# Antibody Fv substitutions against UPF0235 protein DRI34_10145

The target was the bacterial UPF0235 protein DRI34_10145.

Target sequence: MLLDLWVQPGASRSGFAGRHGERLKVRLAAPPLEGRANRELLKFLAAELGLPRSRLELVAGAHGRGKTVRVSAPGDFLKHLPVDEP

Starting Fv, numbered sequentially along each chain: VH: EVQLVESGGGLVQPDGSLRLSCAVSGYSETGYPQYNWIRQAPGKGLEWVASVNFSGFKYYNPSVKGRITISRDDSKNTFYLQMNSLRAEDTAVYYCARFAAGIRDPGDDVWGQGTLVTVSS VL: DIQLTQSPSSLSASVGDRVTITCRASQSLSYDGYNYLNWYQQKPGKAPKLLIYAASSLQSGVPSRFSGSGSGTDFTLTISSLQPEDFATYYCQQDYDPPYTFGQGTKVEIK

Predicted complex (target, then binder):
């Protein structure tokens, strides 16, 4: 399954922050350095979904705020994500 | 080094209530810990009870859902297990545990020593 | 619920013996090349301690005499040369689907 995200580094606390267009918005407690931000994104999402880090892979957007993450897991992990809240 | 200490166990009457606390102390990490309660009835095996993730999403064993609530207060470095409508089968040692990324990624697990809850018959 | 059945329920062995404990799941614990099966050790009066995660990955600080194998529904914990400190009860635990369940335990006693 693919998650399309809008990622903002440099936050004081990592968390979901609504949407940016069709992308789920994520603020990250990480410096705005591409490698660190990408690693922190995968760490945060794995923890939020309760999944091993190896089950998440950044497949697009390594260099920009718009990012796509593949999630390889059994069951319904979508219930852990904020869905359709204003 | 991270340490967990449970408190709030004791003797309680059937249909009573009890709140367990787990105090988290030690060197602070920048991770996203999941907090858990696992219990063990006397002479029996381990049973997962509840979990709460960094954003506050809560997971329960169906055997306790509706009677038991997990919560966390990051400002106090503490998480809780509120137990209501207690039954004899809830008698157990209750362990609190902290996992770096959750029960599905339990690496660097830290457990408390356990607190005994006895529901008198 | 996913049931886990361990075999044997108990055993006695001598220091230096090779010990094998099996865990059978009521359904496959494998998904996309990952095995959602962990092994814990518990000594009397103590909290459990993680030994093996992902069926075969050794947790940091765990002696190399411990190893795990298997996939699908059948998993094995092996102690290659039993030591006096390995007297404990061992549990398999699945994290494939909630509720996360444990096996009934295998008690290992030293002769």
């Amino acid at each position: 399954m693919l998650l399309d995200l809008w990622v903002q580094p440099g936050a004081s606390r990592s968390g979901f922050a609504g949407r940016h267009g069709e992308r789920l918005k994520v603020r990250l407690a990480a410096p705005p350095l591409e490698g660190r931000a990408n690693r922190e994104l995968l760490k945060f999402l794995a923890a939020e979904l309760g999944l091993p880090r190896s089950r998440l892979e950044l497949v697009a957007g390594a260099h920009g705020r718009g990012k796509t993450v593949r999630v390889s897991a059994p069951g319904d992990f979508l219930k852990h994500l904020p869905v359709d809240e204003p | 080094e991270v340490q967990l200490v449970e408190s709030g166990g004791g003797l309680v009457q059937p249909d009573g209530s009890l709140r367990l606390s787990c105090a988290v102390s030690g060197y602070s990490e920048t991770g996203y810990p999941q907090y858990n309660w696992i219990r063990q009835a006397p002479g029996k095996g381990l049973e997962w009870v509840a979990s709460v993730n960094f954003s506050g999403f809560k997971y329960y064993n169906p055997s306790v859902k509706g009677r038991i609530t997990i919560s966390r207060d990051d400002s106090k470095n503490t998480f809780y297990l509120q137990m209501n409508s207690l039954r004899a089968e809830d008698t157990a040692v209750y362990y609190c545990a902290r996992f770096a990324a959750g029960i599905r990624d339990p690496g660097d697990d830290v457990w408390g020593q356990g607190t005994l809850v006895t529901v008198s018959s | 619920d996913i049931q886990l059945t361990q075999s044997p329920s108990s055993l006695s062995a001598s220091v230096g013996d090779r010990v094998t404990i099996t865990c059978r799941a009521s359904q496959s614990l494998s998904y996309d090349g990952y095995n959602y099966l962990n092994w814990y050790q518990q000594k009397p009066g103590k909290a459990p301690k993680l030994l093996i995660y992902a069926a075969s990955s050794l947790q940091s600080g765990v002696p190399s005499r411990f190893s795990g194998s298997g996939s699908g529904t059948d998993f094995t914990l092996t102690i290659s040369s039993l030591q006096p400190e390995d007297f404990a009860t061992y549990y398999c635990q699945q994290d494939y689907d909630p509720p996360y369940t444990f096996g009934q335990g295998t008690k290992v006693e030293i002769k």

Every structure and every effect on binding described here was computed, and none was measured in an experiment.

1. Light-chain Y36->F was predicted to improve binding over the starting design. In CDR-L1, the tyrosine had rested against the target's P52 and P74, whereas the phenylalanine lay against L51 and P74. Nearby, light-chain Y31 gained a hydrogen bond to the backbone of target A73, and farther off, heavy-chain F57 reached target P82. Removing the hydroxyl probably suited this nonpolar patch of leucine and proline. The mutant became the running best.

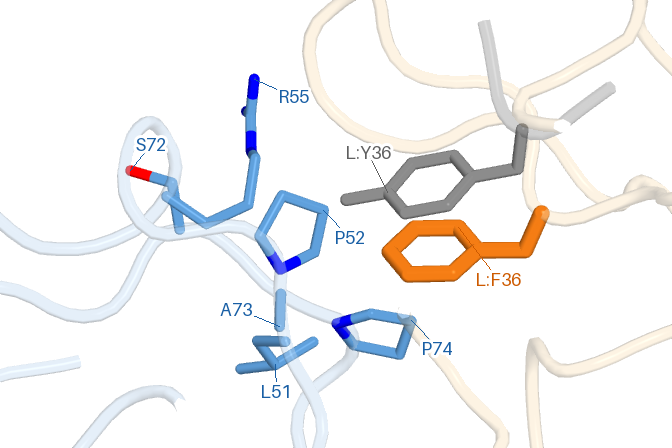
Light-chain Y36->F near target L51, P52 and P74, with the old side chain in gray, the new one in orange and the target's residues in blue. In every panel, a dashed line is a polar contact in that particular model; only those that persist from model to model count as bonds in the text.

2. Heavy-chain F57->D came out far behind the running best in the prediction. The phenylalanine, in CDR-H2, had lain across the target's K79, H80 and P82. With aspartate there, the complex could not be modelled reliably, so the new contacts were unknown. An acid might seem a natural partner for K79, but a short, charged side chain probably could not replace the broad surface of the ring.

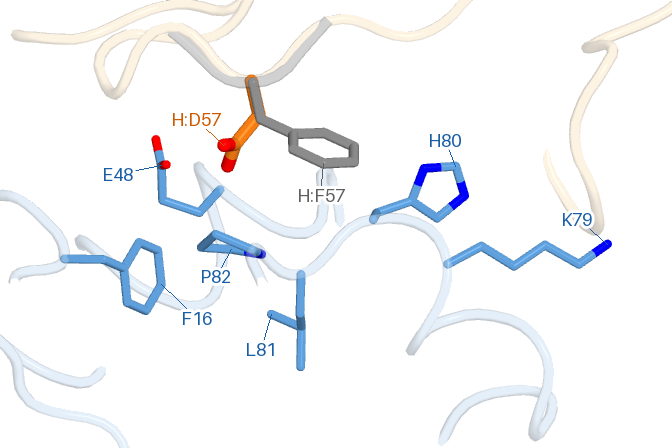
Heavy-chain F57->D, superposed on the earlier design's pose, with target K79, H80 and P82.

3. Heavy-chain F57->Y, light-chain D97->N and light-chain P98->E together gave a predicted gain. The tyrosine kept the ring against target K79 and H80, though no longer against P82. In CDR-L3, N97 grazed target P74 and D76, where the aspartate had made no lasting contact. P98 had simply leaned on target H80, but E98 formed a salt bridge with K79 and hydrogen bonds to H80 and, through backbone, to D76. Elsewhere, light-chain F36 picked up target P52, and heavy-chain N53 lost a hydrogen bond to target E48. The glutamate's polar network was a plausible source of the gain, although no substitution was tested alone. All three were carried forward in the new running best.

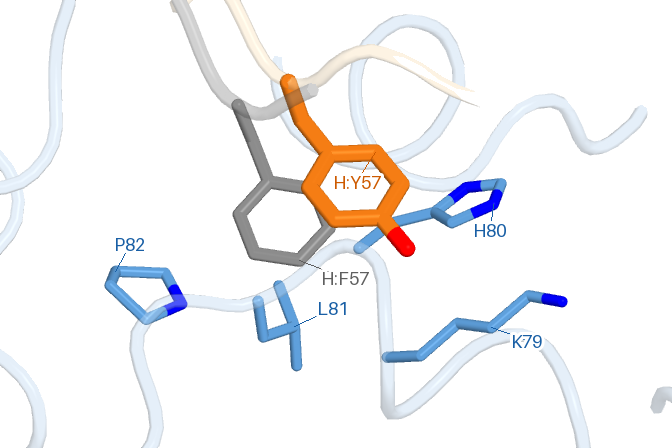
Heavy-chain F57->Y beside target K79, H80 and P82.

4. Light-chain Y34->L was expected to hurt binding. The leucine touched the same target residues as the CDR-L1 tyrosine, P52 and R55, but neighboring light-chain F36 lost its contact with P52. Heavy-chain S55 gained one with target F16. A flat ring may have fitted against proline and arginine better than a branched side chain did, and the tyrosine was kept.

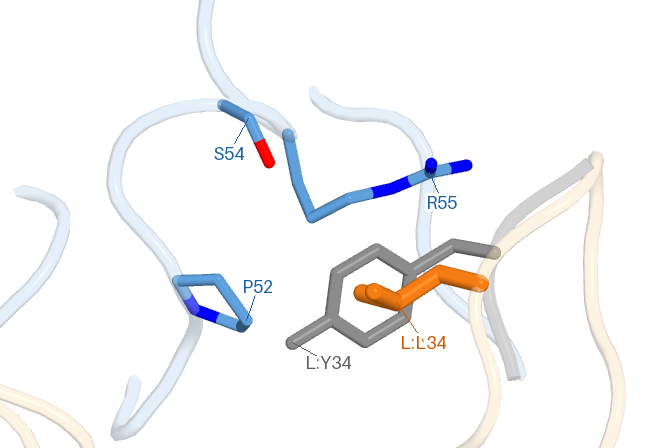
Light-chain Y34->L next to target P52, S54 and R55.

5. Combining heavy-chain A101->S, light-chain D32->H and light-chain Y96->M produced a large predicted loss. In the running best, A101 in CDR-H3 had brushed target A46 and A47, D32 had made a backbone hydrogen bond with target R55, and Y96 had rested on target P74. The mutant had no dependable pose. Removing an acid near an arginine or a ring from a proline could each have been costly, but the effects could not be separated.

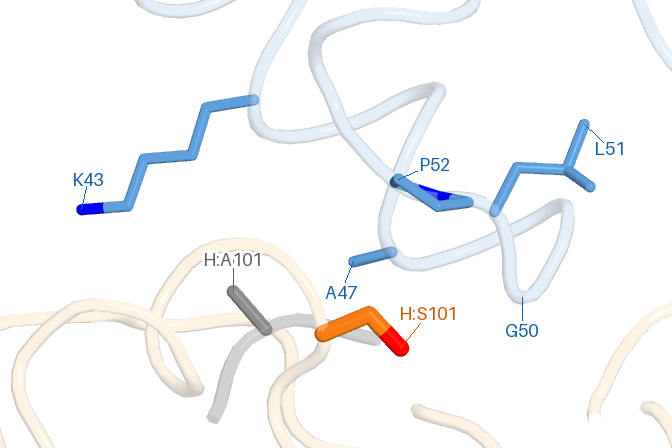
Heavy-chain A101->S, overlaid on the earlier design's pose, with target K43, A47 and G50.

6. Heavy-chain A101->Y, light-chain F36->Y and light-chain Y96->D were predicted to impair binding severely. They put a large ring where alanine had skimmed the target helix, restored the hydroxyl beside target P52, R55 and P74, and replaced another ring on P74 with a charge. The model gave no trustworthy placement for this mutant. Only the light-chain position 36 change had been examined alone, in reverse, and its effect seemed unlikely to explain the whole loss.

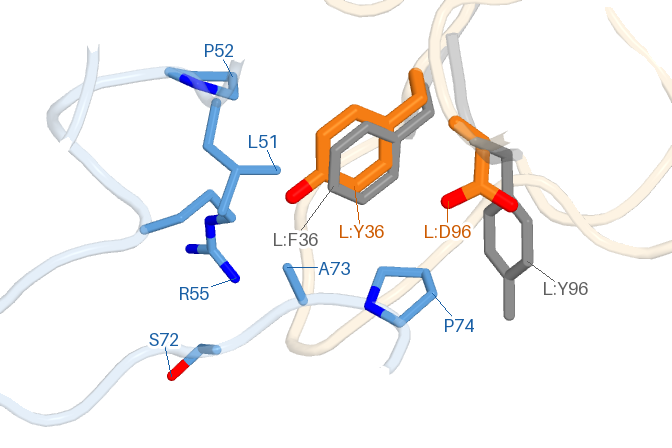
Light-chain F36->Y and Y96->D, placed on the earlier design's pose, around target P52, R55 and P74.

7. With heavy-chain N53->R, the design fell behind in the prediction. Like the CDR-H2 asparagine, the arginine hydrogen-bonded to the backbone of target E48, and it also lay against that residue, but it formed no salt bridge. Meanwhile, heavy-chain Y57 left target K79 and H80 for P82, and light-chain F36 lost target P52, although light-chain D32 gained a hydrogen bond to target S72. The longer side chain appeared to disturb neighboring contacts worth more than those it added.

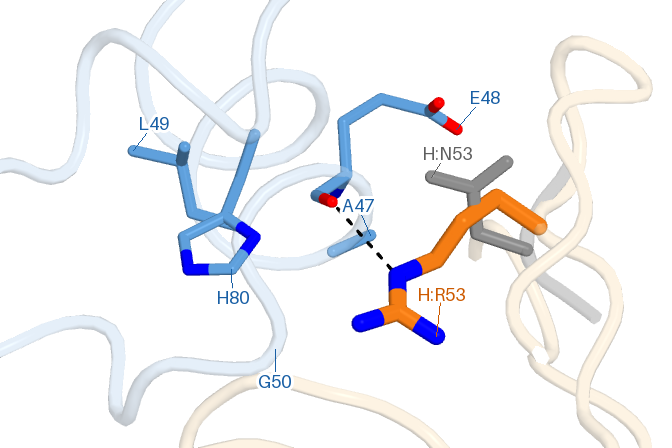
Heavy-chain N53->R near target A47, E48 and H80.

8. Heavy-chain N53->Y, heavy-chain R104->D and light-chain E98->D added up to a predicted loss. Y53 pressed against target E48 and H80 but gave up the hydrogen bond to the E48 backbone. In CDR-H3, R104 had grazed target G50, L51 and P52, while D104 only brushed target R53. The shorter acid at light-chain 98 kept the salt bridge to target K79 but lost the hydrogen bonds to D76 and H80. Heavy-chain Y59 also lost contact with target H80, and light-chain F36 traded target P52 for L51. The missing hydrogen bonds may have mattered, but no single substitution could be blamed.

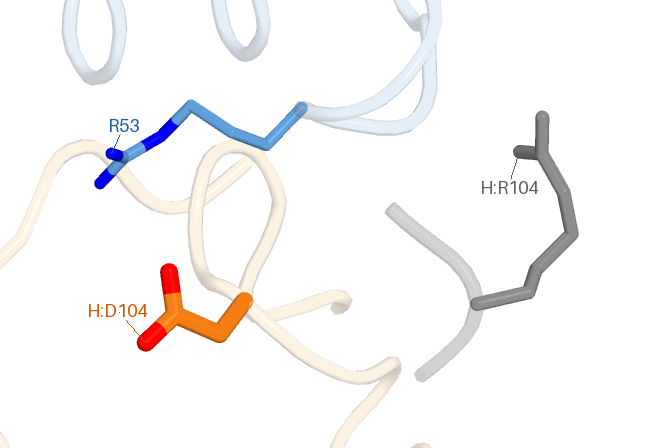
Heavy-chain R104->D beside target R53, with the old binder superposed on the new pose.

9. Heavy-chain N53->R, heavy-chain A101->G and light-chain F36->Y were together expected to hurt binding. R53 again bonded to the backbone of target E48, heavy-chain Y57 again lost target K79, and light-chain D32 again bonded to target S72. G101 made only glancing contact with target A47, and light-chain Y36 kept target P74 but lost P52 and R55. The result agreed with the earlier preferences for asparagine and phenylalanine, leaving the glycine's own effect unknown.

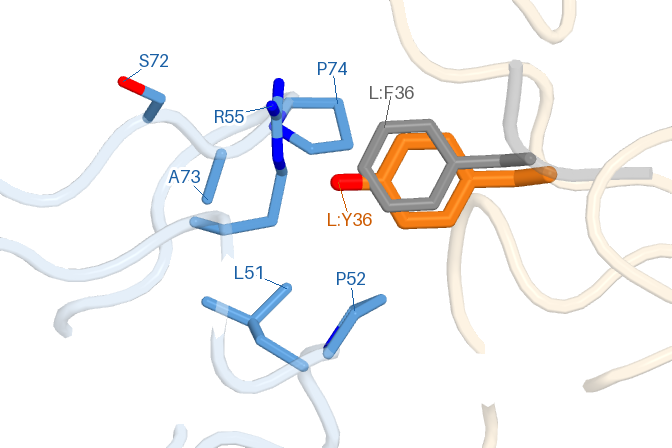
Light-chain F36->Y among target P52, R55 and P74.

10. Heavy-chain Y59->G left predicted binding about the same. The CDR-H2 tyrosine had leaned on target H80, and the glycine made no lasting contact. Light-chain E98 lost its hydrogen bond to H80, while heavy-chain N53 regained one to target E48. Either the ring contributed little or the new bond offset its removal. The running best remained unchanged.

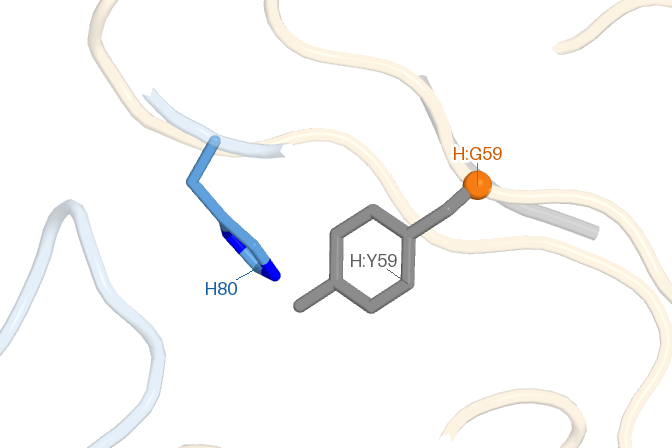
Heavy-chain Y59->G and target H80.

11. Heavy-chain A101->I was predicted to impair binding. The alanine had lightly touched target A46 and A47, yet the larger isoleucine held no consistent contact at all. Added hydrophobic bulk therefore brought no added packing. Its branched side chain may have suited the CDR-H3 loop poorly, though the contacts did not establish a cause.

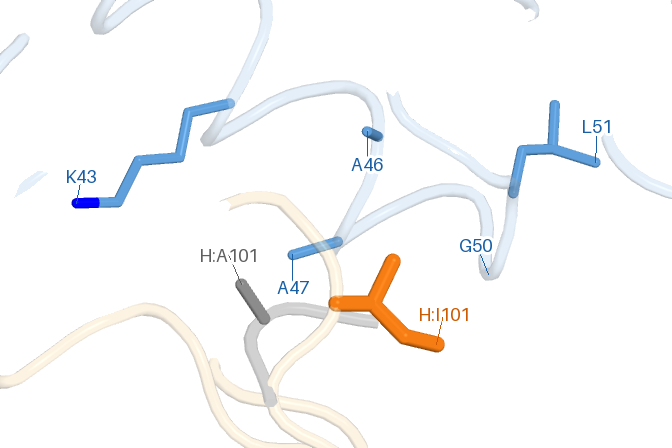
Heavy-chain A101->I near target A46, A47 and G50.

12. Next door, heavy-chain G102->I came out behind in the prediction. The glycine had skimmed target A47, G50 and L51, whereas the isoleucine settled against G50 alone. That firmer contact may have cost the loop the close approach or backbone freedom that glycine allows.

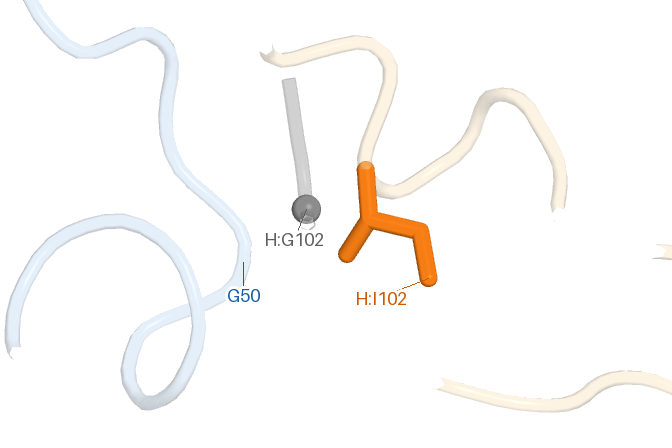
Heavy-chain G102->I beside target G50, with the old binder overlaid on the new pose.

13. For heavy-chain Y59->L, the outcome was a predicted loss. The leucine still lay against target H80, and heavy-chain R104 and D105 gained contacts with target G50 and P52, respectively. The contacts did not explain the result. Since glycine had been tolerated here, removal of the aromatic ring was not a sufficient explanation either.

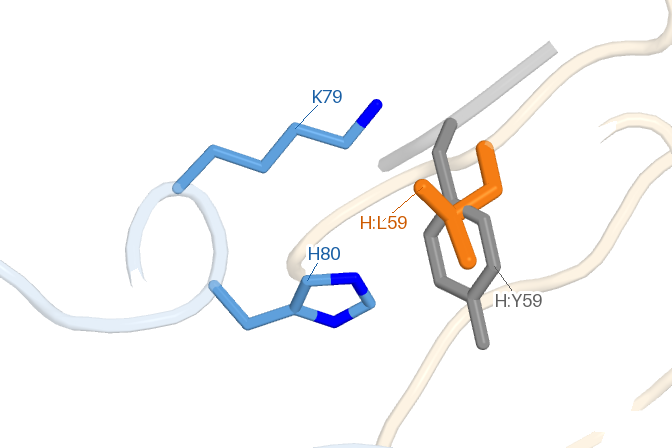
Heavy-chain Y59->L next to target K79 and H80.

14. Heavy-chain Y32->V, heavy-chain N53->E and light-chain Y96->L came out far behind in the prediction. Y32, in CDR-H1, had hydrogen-bonded to target S14 and E40 while nestling against K43, F44 and A47, a reach that valine could hardly match. The mutant also put an acid beside target E48 and took the light-chain Y96 ring off target P74. No reliable pose emerged, and any of the three substitutions could have contributed.

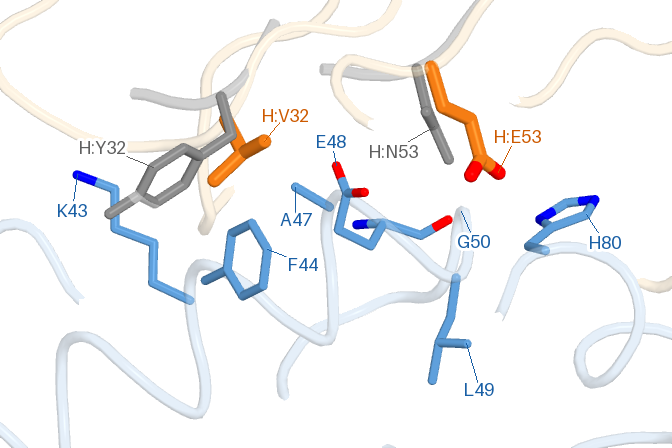
Heavy-chain Y32->V and N53->E, superposed on the earlier design's pose, with target K43, F44, A47 and E48.

15. Heavy-chain S55->T, light-chain D32->E and light-chain Y34->R were expected to hurt binding greatly. S55 had held target E48 through both backbone and side-chain hydrogen bonds, D32 had bonded to target R55, and Y34 had covered target P52 and R55. The mutant could not be positioned with confidence. An arginine facing R55 may have been repelled, but the two conservative substitutions could not be assumed harmless.

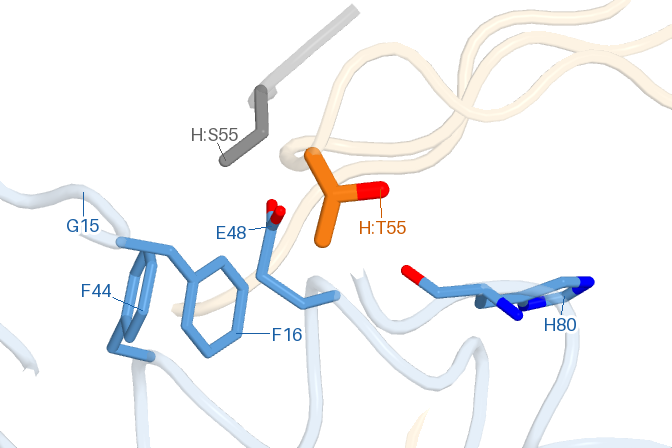
Heavy-chain S55->T, overlaid on the earlier design's pose, near target F16, F44 and E48.

The best design overall was mutant 3, which carried heavy-chain F57->Y and light-chain Y36->F, D97->N and P98->E. It was predicted to bind better than the starting design, with moderate confidence in the modelled interface.

Final sequence: VH: EVQLVESGGGLVQPDGSLRLSCAVSGYSETGYPQYNWIRQAPGKGLEWVASVNFSGYKYYNPSVKGRITISRDDSKNTFYLQMNSLRAEDTAVYYCARFAAGIRDPGDDVWGQGTLVTVSS VL: DIQLTQSPSSLSASVGDRVTITCRASQSLSYDGYNFLNWYQQKPGKAPKLLIYAASSLQSGVPSRFSGSGSGTDFTLTISSLQPEDFATYYCQQDYNEPYTFGQGTKVEIK

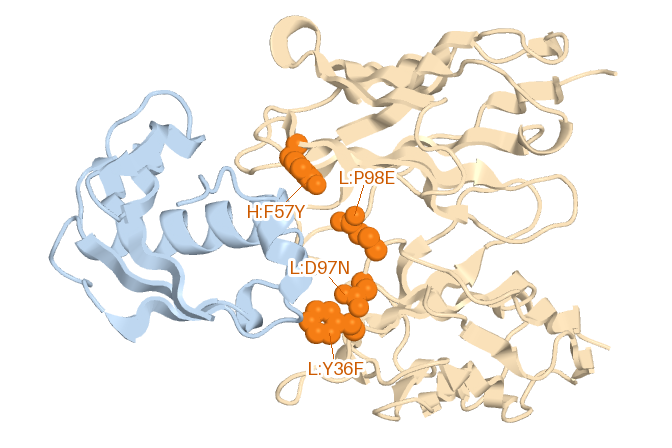
The whole final complex, with the target in pale blue, the binder in pale orange and the side chains that differ from the start as orange spheres.

Taken together, the predictions favored aromatic rings on the target's exposed patches, supported by well-placed polar groups. Around target P52, R55 and P74, they preferred phenylalanine at light-chain 36 and tyrosine at light-chain 34, alongside light-chain Y31, D32 and Y96. At target K79 and H80, they favored a ring at heavy-chain 57, and the best design added a glutamate at light-chain 98 that reached both residues. Heavy-chain Y32 spanned target S14 and the helix from E40 to A47, heavy-chain N53 and S55 hydrogen-bonded to target E48, and heavy-chain F54 and framework D74 engaged target R13. Apart from N53, these last residues were never changed alone, so their importance rested mainly on their modelled contacts.

The predictions also favored keeping small residues at heavy-chain 101 and 102, where isoleucine fared worse. They argued against aspartate at heavy-chain 57, arginine at heavy-chain 53, and leucine at light-chain 34 or heavy-chain 59, although the latter tolerated glycine. Every mutant that replaced light-chain Y96 did very poorly, always in company with other substitutions, so keeping that ring on target P74 was the cautious choice.